Side-chain swaps in a nanobody designed against Hepn

The starting design is a 118-residue nanobody (VHH) modelled in complex with the bacterial protein Hepn. All structures and binding effects described here come from computation, and none from measurement. Residues are numbered sequentially along each chain, without an antibody numbering scheme.

Target sequence: MGTAKQTEEWFKQAEYDLGTAEAMFRSRRYIYTVFMCHLCLEKALKGLLSKRGHVPMKSHDLVFLLDRIGADIPEQHAEFLEMLNEVSVPTRYPDELDQMVAQYPRKRAAEILELCREVYTWLKNCL

Starting nanobody: EVQLVESGGGLVQPGGSLRLSCTASGMIDRIYFMGWYRQAPGNQRELAATIFSDGGTDYADSVKGRFTISRDKNTVYLQMNSLKPEDTAVYYCHLFAETEEDGISFYWGQGTQVTVSS

The nanobody lies against a largely helical surface, using its framework as well as its three CDR loops. In the framework, R45 and W108 meet target Y16, Y37 hydrogen-bonds to target T20, and L47 rests on target A23. Binder Y32, F33 and F52 gather around the target's own Y32, while binder D54 and D58 engage target R29 and S27. CDR3 covers target M36 and L39 with F96 and F106, and its E101 and D102 form salt bridges with target K58.

Each mutant is compared with the parent, meaning the best design so far. Swaps always refer to the binder.

1. F33L+T50S+D54E is predicted to bind far more weakly than the parent. In the parent, binder F33 lies against target M24 and Y32, binder T50 also touches M24, and binder D54 pairs with target R29. The mutant yields no reliable pose. Shrinking two side chains beside M24 may loosen that patch, but the longer acid could also be responsible.

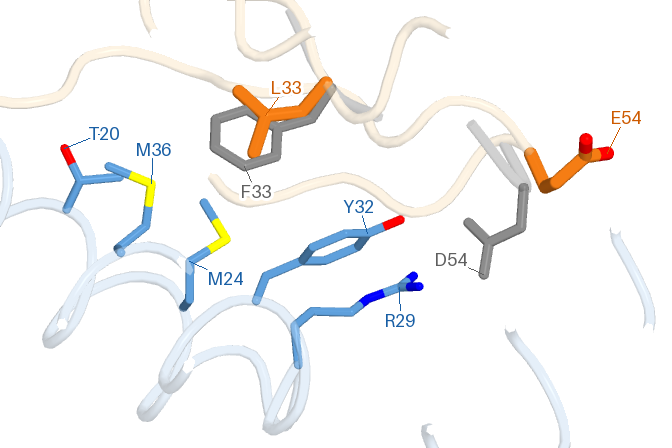
F33L and D54E laid onto the parent's pose near target M24, R29 and Y32, with old side chains gray, new ones orange and target residues blue. Throughout, dashed lines are the polar contacts of just the one model drawn; the text counts only contacts that most of the models share.

2. Against the target, the D102Y mutant is predicted to perform worse than the parent. Binder D102 forms a salt bridge with target K58 and a backbone hydrogen bond to target H60. The mutant's placement is uncertain, but tyrosine cannot form that salt bridge, so lost charge and added bulk are plausible causes.

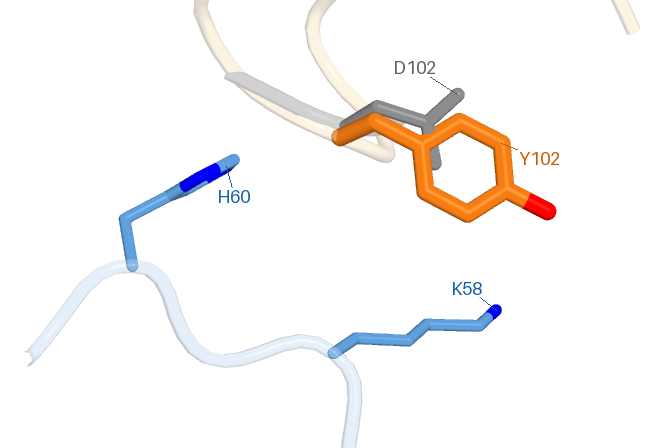
D102Y with target K58 and H60.

3. Y32W is expected to make the nanobody neither tighter nor looser. Binder Y32 contacts target Y32 and V89 and hydrogen-bonds to the backbone of target P90. Tryptophan keeps the packing and extends it to target L97, but gives up the hydrogen bond. The gain and loss seem to cancel, and the parent stays.

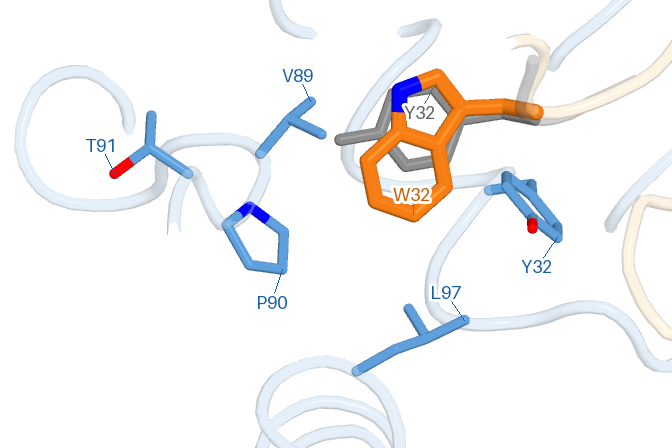
Y32W with target Y32, V89, P90 and L97.

4. Carrying F33L+D58K+F96Y, the modelled complex appears far less stable than the parent's. The swaps remove a ring from target M24 and Y32, replace the acid that hydrogen-bonds to target S27 with a base, and add a hydroxyl near target F35, M36 and L39. Any of these could be costly, and no dependable pose emerges to distinguish them.

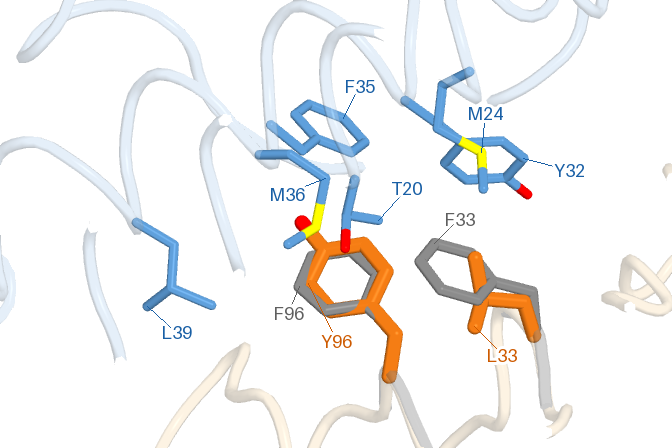
F96Y and F33L laid onto the parent's pose near target M24, Y32, F35, M36 and L39.

5. Computationally, F52Y binds unfavorably compared with the parent. Binder F52 sits against target M24, R29 and Y32. Tyrosine adds only a hydroxyl, yet the mutant cannot be placed with confidence. The site may lack either the room or a hydrogen-bonding partner for that group.

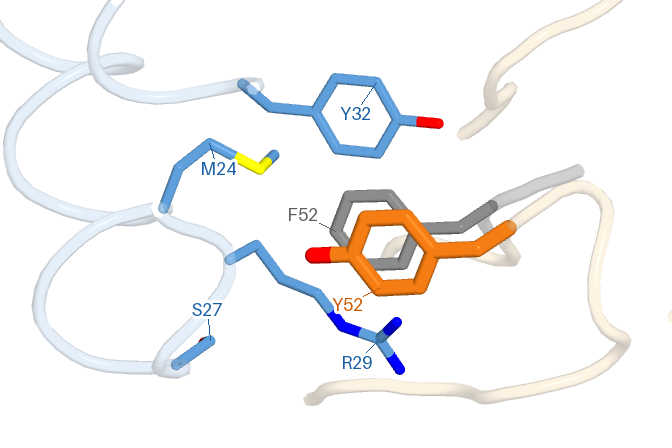
F52Y with target M24, R29 and Y32.

6. D29Y+E98P is predicted to bind more strongly than the parent, and becomes the new parent. Binder D29 has no lasting contact, and its replacement only grazes target R92. At position 98, glutamate touches target T91, whereas proline reaches V89 as well. Binder R30 also settles against target P94. Proline may stiffen CDR3 in a shape that suits this target loop, although neither swap is tested alone.

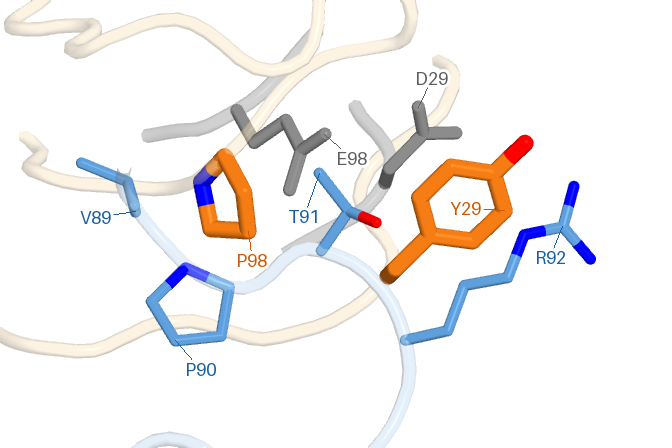
E98P and D29Y with target V89, P90, T91 and R92.

7. The E100A mutant performs on par with the parent in the predictions. Neither glutamate nor alanine makes a persistent contact with the target, which suggests that this side chain contributes little here. The swap is not adopted at this step.

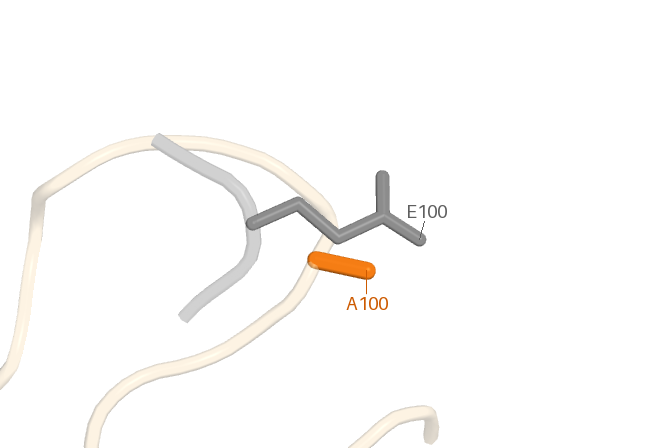
E100A, with no target residue close enough to be drawn.

8. F52N+F96Y+D102T is expected to make the nanobody a much looser binder, and its pose is unresolved. Asparagine removes the ring lying on target M24, R29 and Y32, while tyrosine brings a hydroxyl toward target Y32, F35 and M36. Binder D102 only brushes target H60 in this parent. Added polarity at the two packing positions is therefore a reasonable suspect, though unproven.

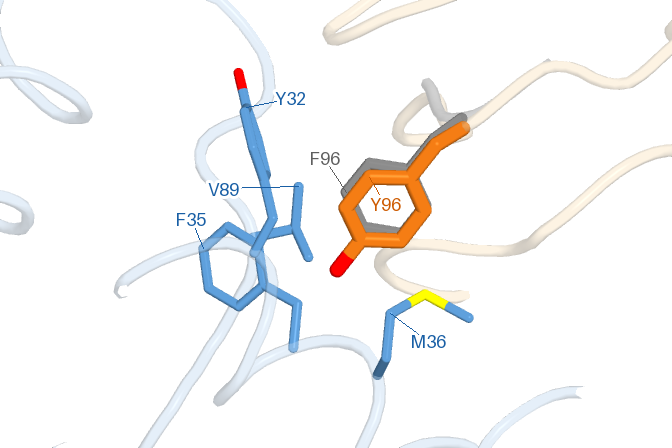
F96Y laid onto the parent's pose near target Y32, F35, M36 and V89.

9. With F33M+G103Y, the computed complex appears less stable than the parent's. Methionine keeps binder F33's contact with target M24 but loses target Y32. The tyrosine replacing glycine merely skims target H60, V89 and T91, and binder D102 gains a hydrogen bond to H60. These gains apparently fail to offset the loss of the ring, the glycine's flexibility, or both.

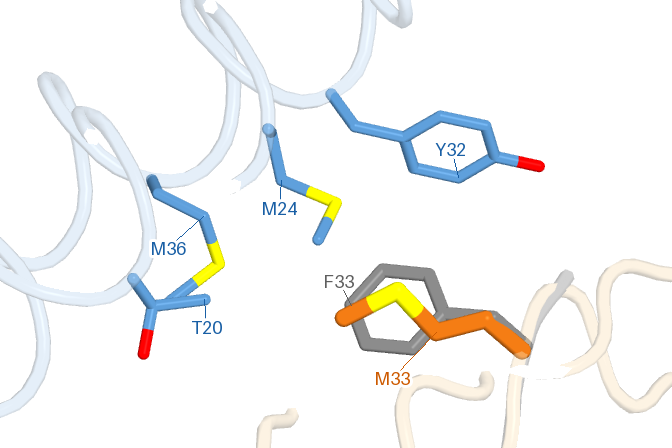
F33M with target T20, M24, Y32 and M36.

10. In the calculations, F33S+G56I+P98S binds very unfavorably compared with the parent. Serines replace the ring on target M24 and Y32 and the proline on target V89 and T91, while isoleucine adds bulk at a glycine near target R29. No credible pose results. Lost nonpolar surface is a likely contributor, but the three effects cannot be separated.

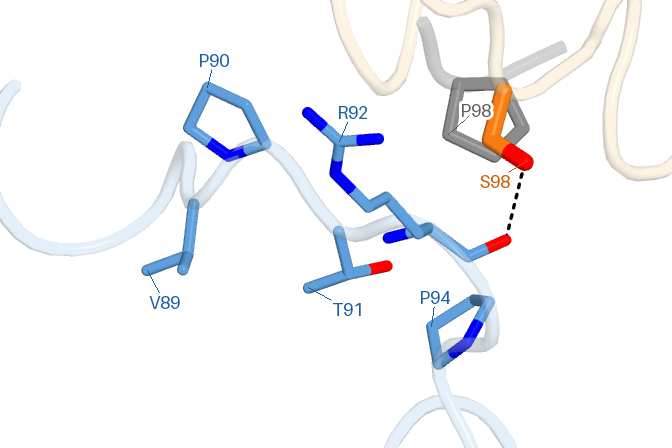
P98S with target V89, P90, T91, R92 and P94.

11. Y32V+F96A is predicted to be far weaker than the parent. Binder Y32 contacts target Y32, V89 and L97 and hydrogen-bonds to the P90 backbone, while binder F96 covers target Y32, F35 and M36. The mutant has no well-defined placement. Shortening both side chains so sharply probably leaves this hydrophobic region underfilled.

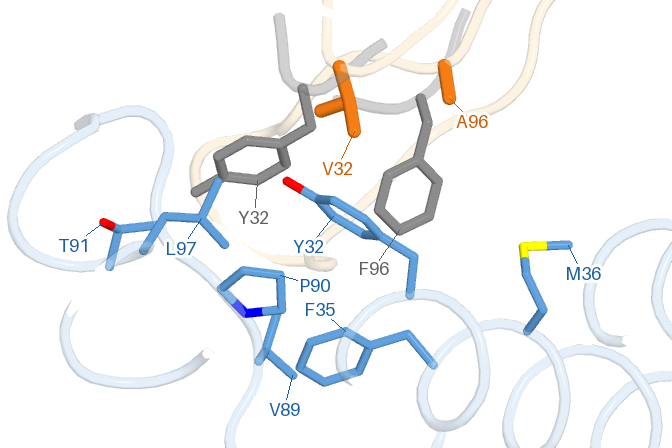
Y32V and F96A with target Y32, F35, M36, V89, P90 and L97.

12. Against the target, I31M+Y32G+I104V is computed to perform worse than the parent. Position 31 makes no steady contact before or after. Glycine at 32 retains only a faint touch on target Y32, and valine trades binder I104's packing on target H38, L39 and V89 for glancing contacts. Binder R30 leaves target P94, although binder F33 gains target T20. The overall thinning of packing plausibly explains the result.

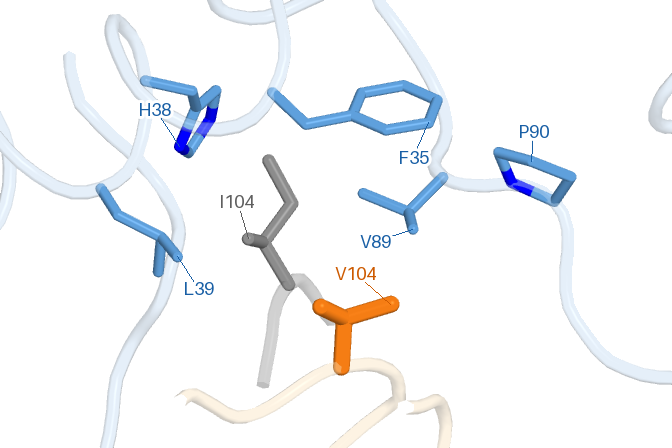
I104V with target F35, H38, L39, V89 and P90.

13. R30F+Y32S+P98F is expected to loosen binding greatly relative to the parent. Binder R30 lies on target P94 and hydrogen-bonds to its backbone, which a phenylalanine side chain cannot do. The other swaps remove the ring at 32 and put a bulky one in place of the proline beside target V89 and T91. With no trustworthy pose, the cause remains open.

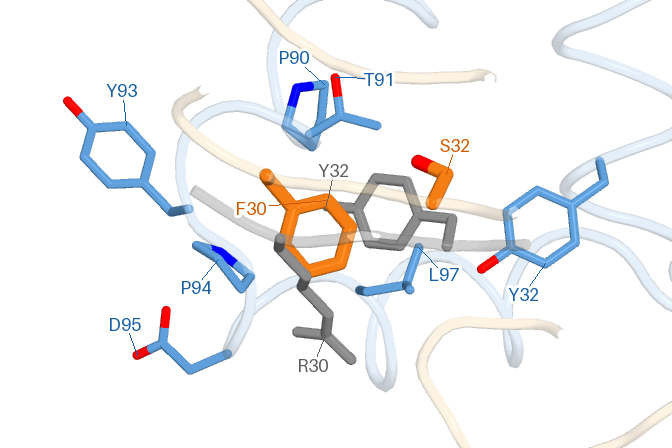
Y32S and R30F with target Y32, P90, P94 and L97.

14. Carrying R30I+E100A+F106P, the modelled complex appears more stable, and all three swaps pass into the new parent. Isoleucine keeps the packing on target P94 without arginine's hydrogen bond, and A100 still makes no steady contact. Proline at 106 touches target M36 and L39, where phenylalanine reached only M36 in the outgoing parent. Binder F33, F96 and W108 gain target M36, V89 and Y16 respectively, suggesting closer seating. Since E100A alone was neutral, the benefit probably involves one or both of the other swaps.

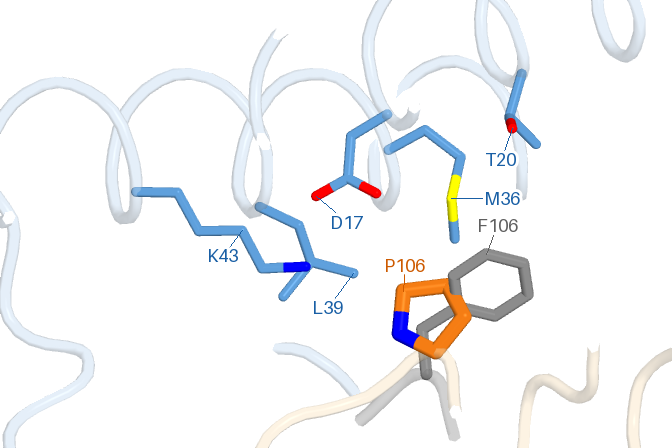
F106P with target D17, T20, M36, L39 and K43.

15. Computationally, F33P binds far less favorably than the parent and finds no convincing pose. Binder F33 now spans target T20, M24, Y32 and M36. Proline lacks that reach and may also distort CDR1. Every mutant that replaces F33 has fallen behind, consistent with a need for the ring, though only this one isolates the position.

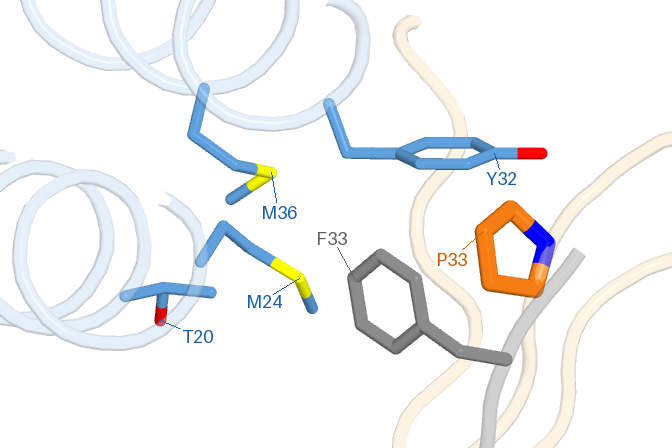
F33P with target T20, M24, Y32 and M36.

16. F96L is predicted to be stronger than the parent and is carried forward. Phenylalanine touches target Y32, F35, M36, L39 and V89, whereas leucine keeps only M36, and binder F33 loses M36. In exchange, binder Y32 gains target F35 and a hydrogen bond to the T91 backbone, and binder I30 reaches target R92. A smaller side chain that remains hydrophobic may let CDR1 settle better, so a residue's own contacts can be a poor guide to its value.

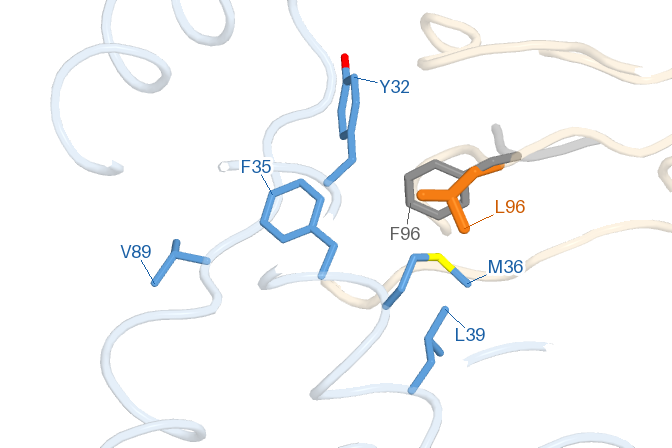
F96L with target Y32, F35, M36, L39 and V89.

17. The I104P mutant is predicted to perform worse than the parent. Binder I104 rests on target F35, L39 and P90, but proline retains only F35. Binder D102 also loses the salt bridge it now makes with target R92. New packing of binder L96 on target F35 and binder D102 on target H60 seems insufficient to compensate. Isoleucine's reach probably matters, as the mutant containing I104V also suggests.

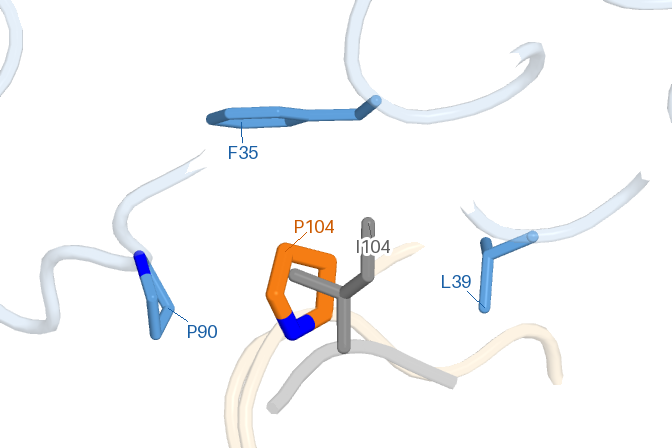
I104P with target F35, L39 and P90.

18. Y32G is expected to make the nanobody a much looser binder than the parent. Glycine removes the side chain that contacts target Y32, F35 and L97 in a parent where this residue also hydrogen-bonds to the T91 backbone. The mutant has no settled pose. Together with the earlier tolerance of tryptophan, this points to a need for a large aromatic residue.

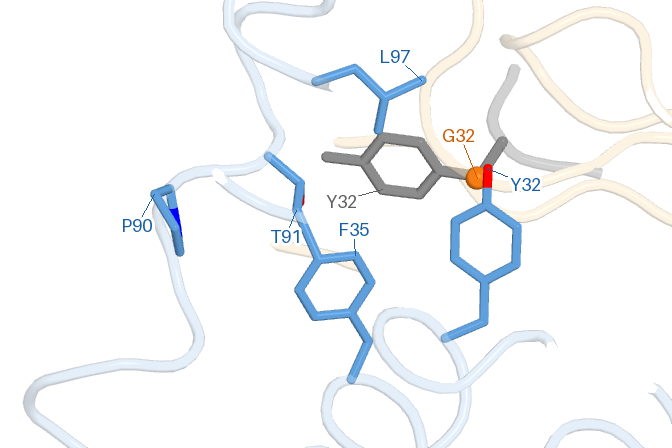
Y32G with target Y32, F35, P90, T91 and L97.

The best design overall is mutant 16, which carries D29Y+R30I+F96L+E98P+E100A+F106P. It has a confidently modelled interface and is predicted to bind far better than the starting design.

Final nanobody: EVQLVESGGGLVQPGGSLRLSCTASGMIYIIYFMGWYRQAPGNQRELAATIFSDGGTDYADSVKGRFTISRDKNTVYLQMNSLKPEDTAVYYCHLLAPTAEDGISPYWGQGTQVTVSS

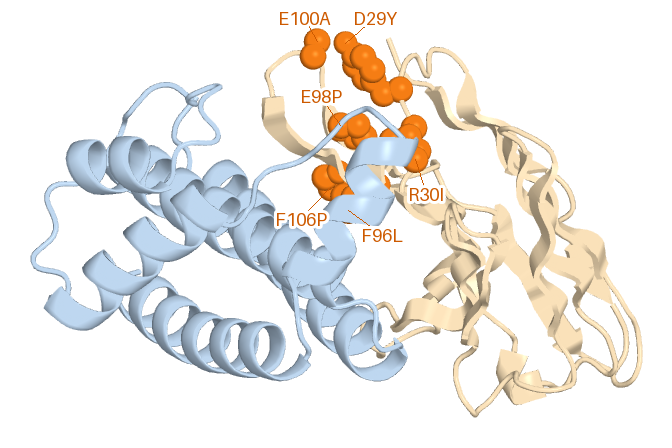
The whole final complex, with the target pale blue, the binder pale orange and side chains that differ from the start shown as orange spheres.

The predictions favor an aromatic core around target M24 and Y32, with tyrosine at binder position 32 (tryptophan is tolerated) and phenylalanine at 33 and 52. Against target F35, M36 and L39, they favor moderately sized hydrophobic side chains: leucine at 96 and isoleucine at 104, accompanied by proline at 106.

Along the target loop from T91 to the helix at P94, the favored design packs binder Y29, I30 and P98, each introduced alongside other swaps. Target R92 also hydrogen-bonds to the backbone of binder T99 and A100 and pairs with binder D102. Elsewhere, binder D54 and D58 keep their polar contacts with target R29 and S27, and the framework still covers target Y16, T20 and A23, although none of these contacts is tested alone.

The predictions argue against small residues at binder position 32, loss of the ring at 33, an added hydroxyl at 52, tyrosine in place of the acid at 102, and proline at 104. Above all, they favor side chains sized to let their neighbors fit, even when that costs contacts of their own.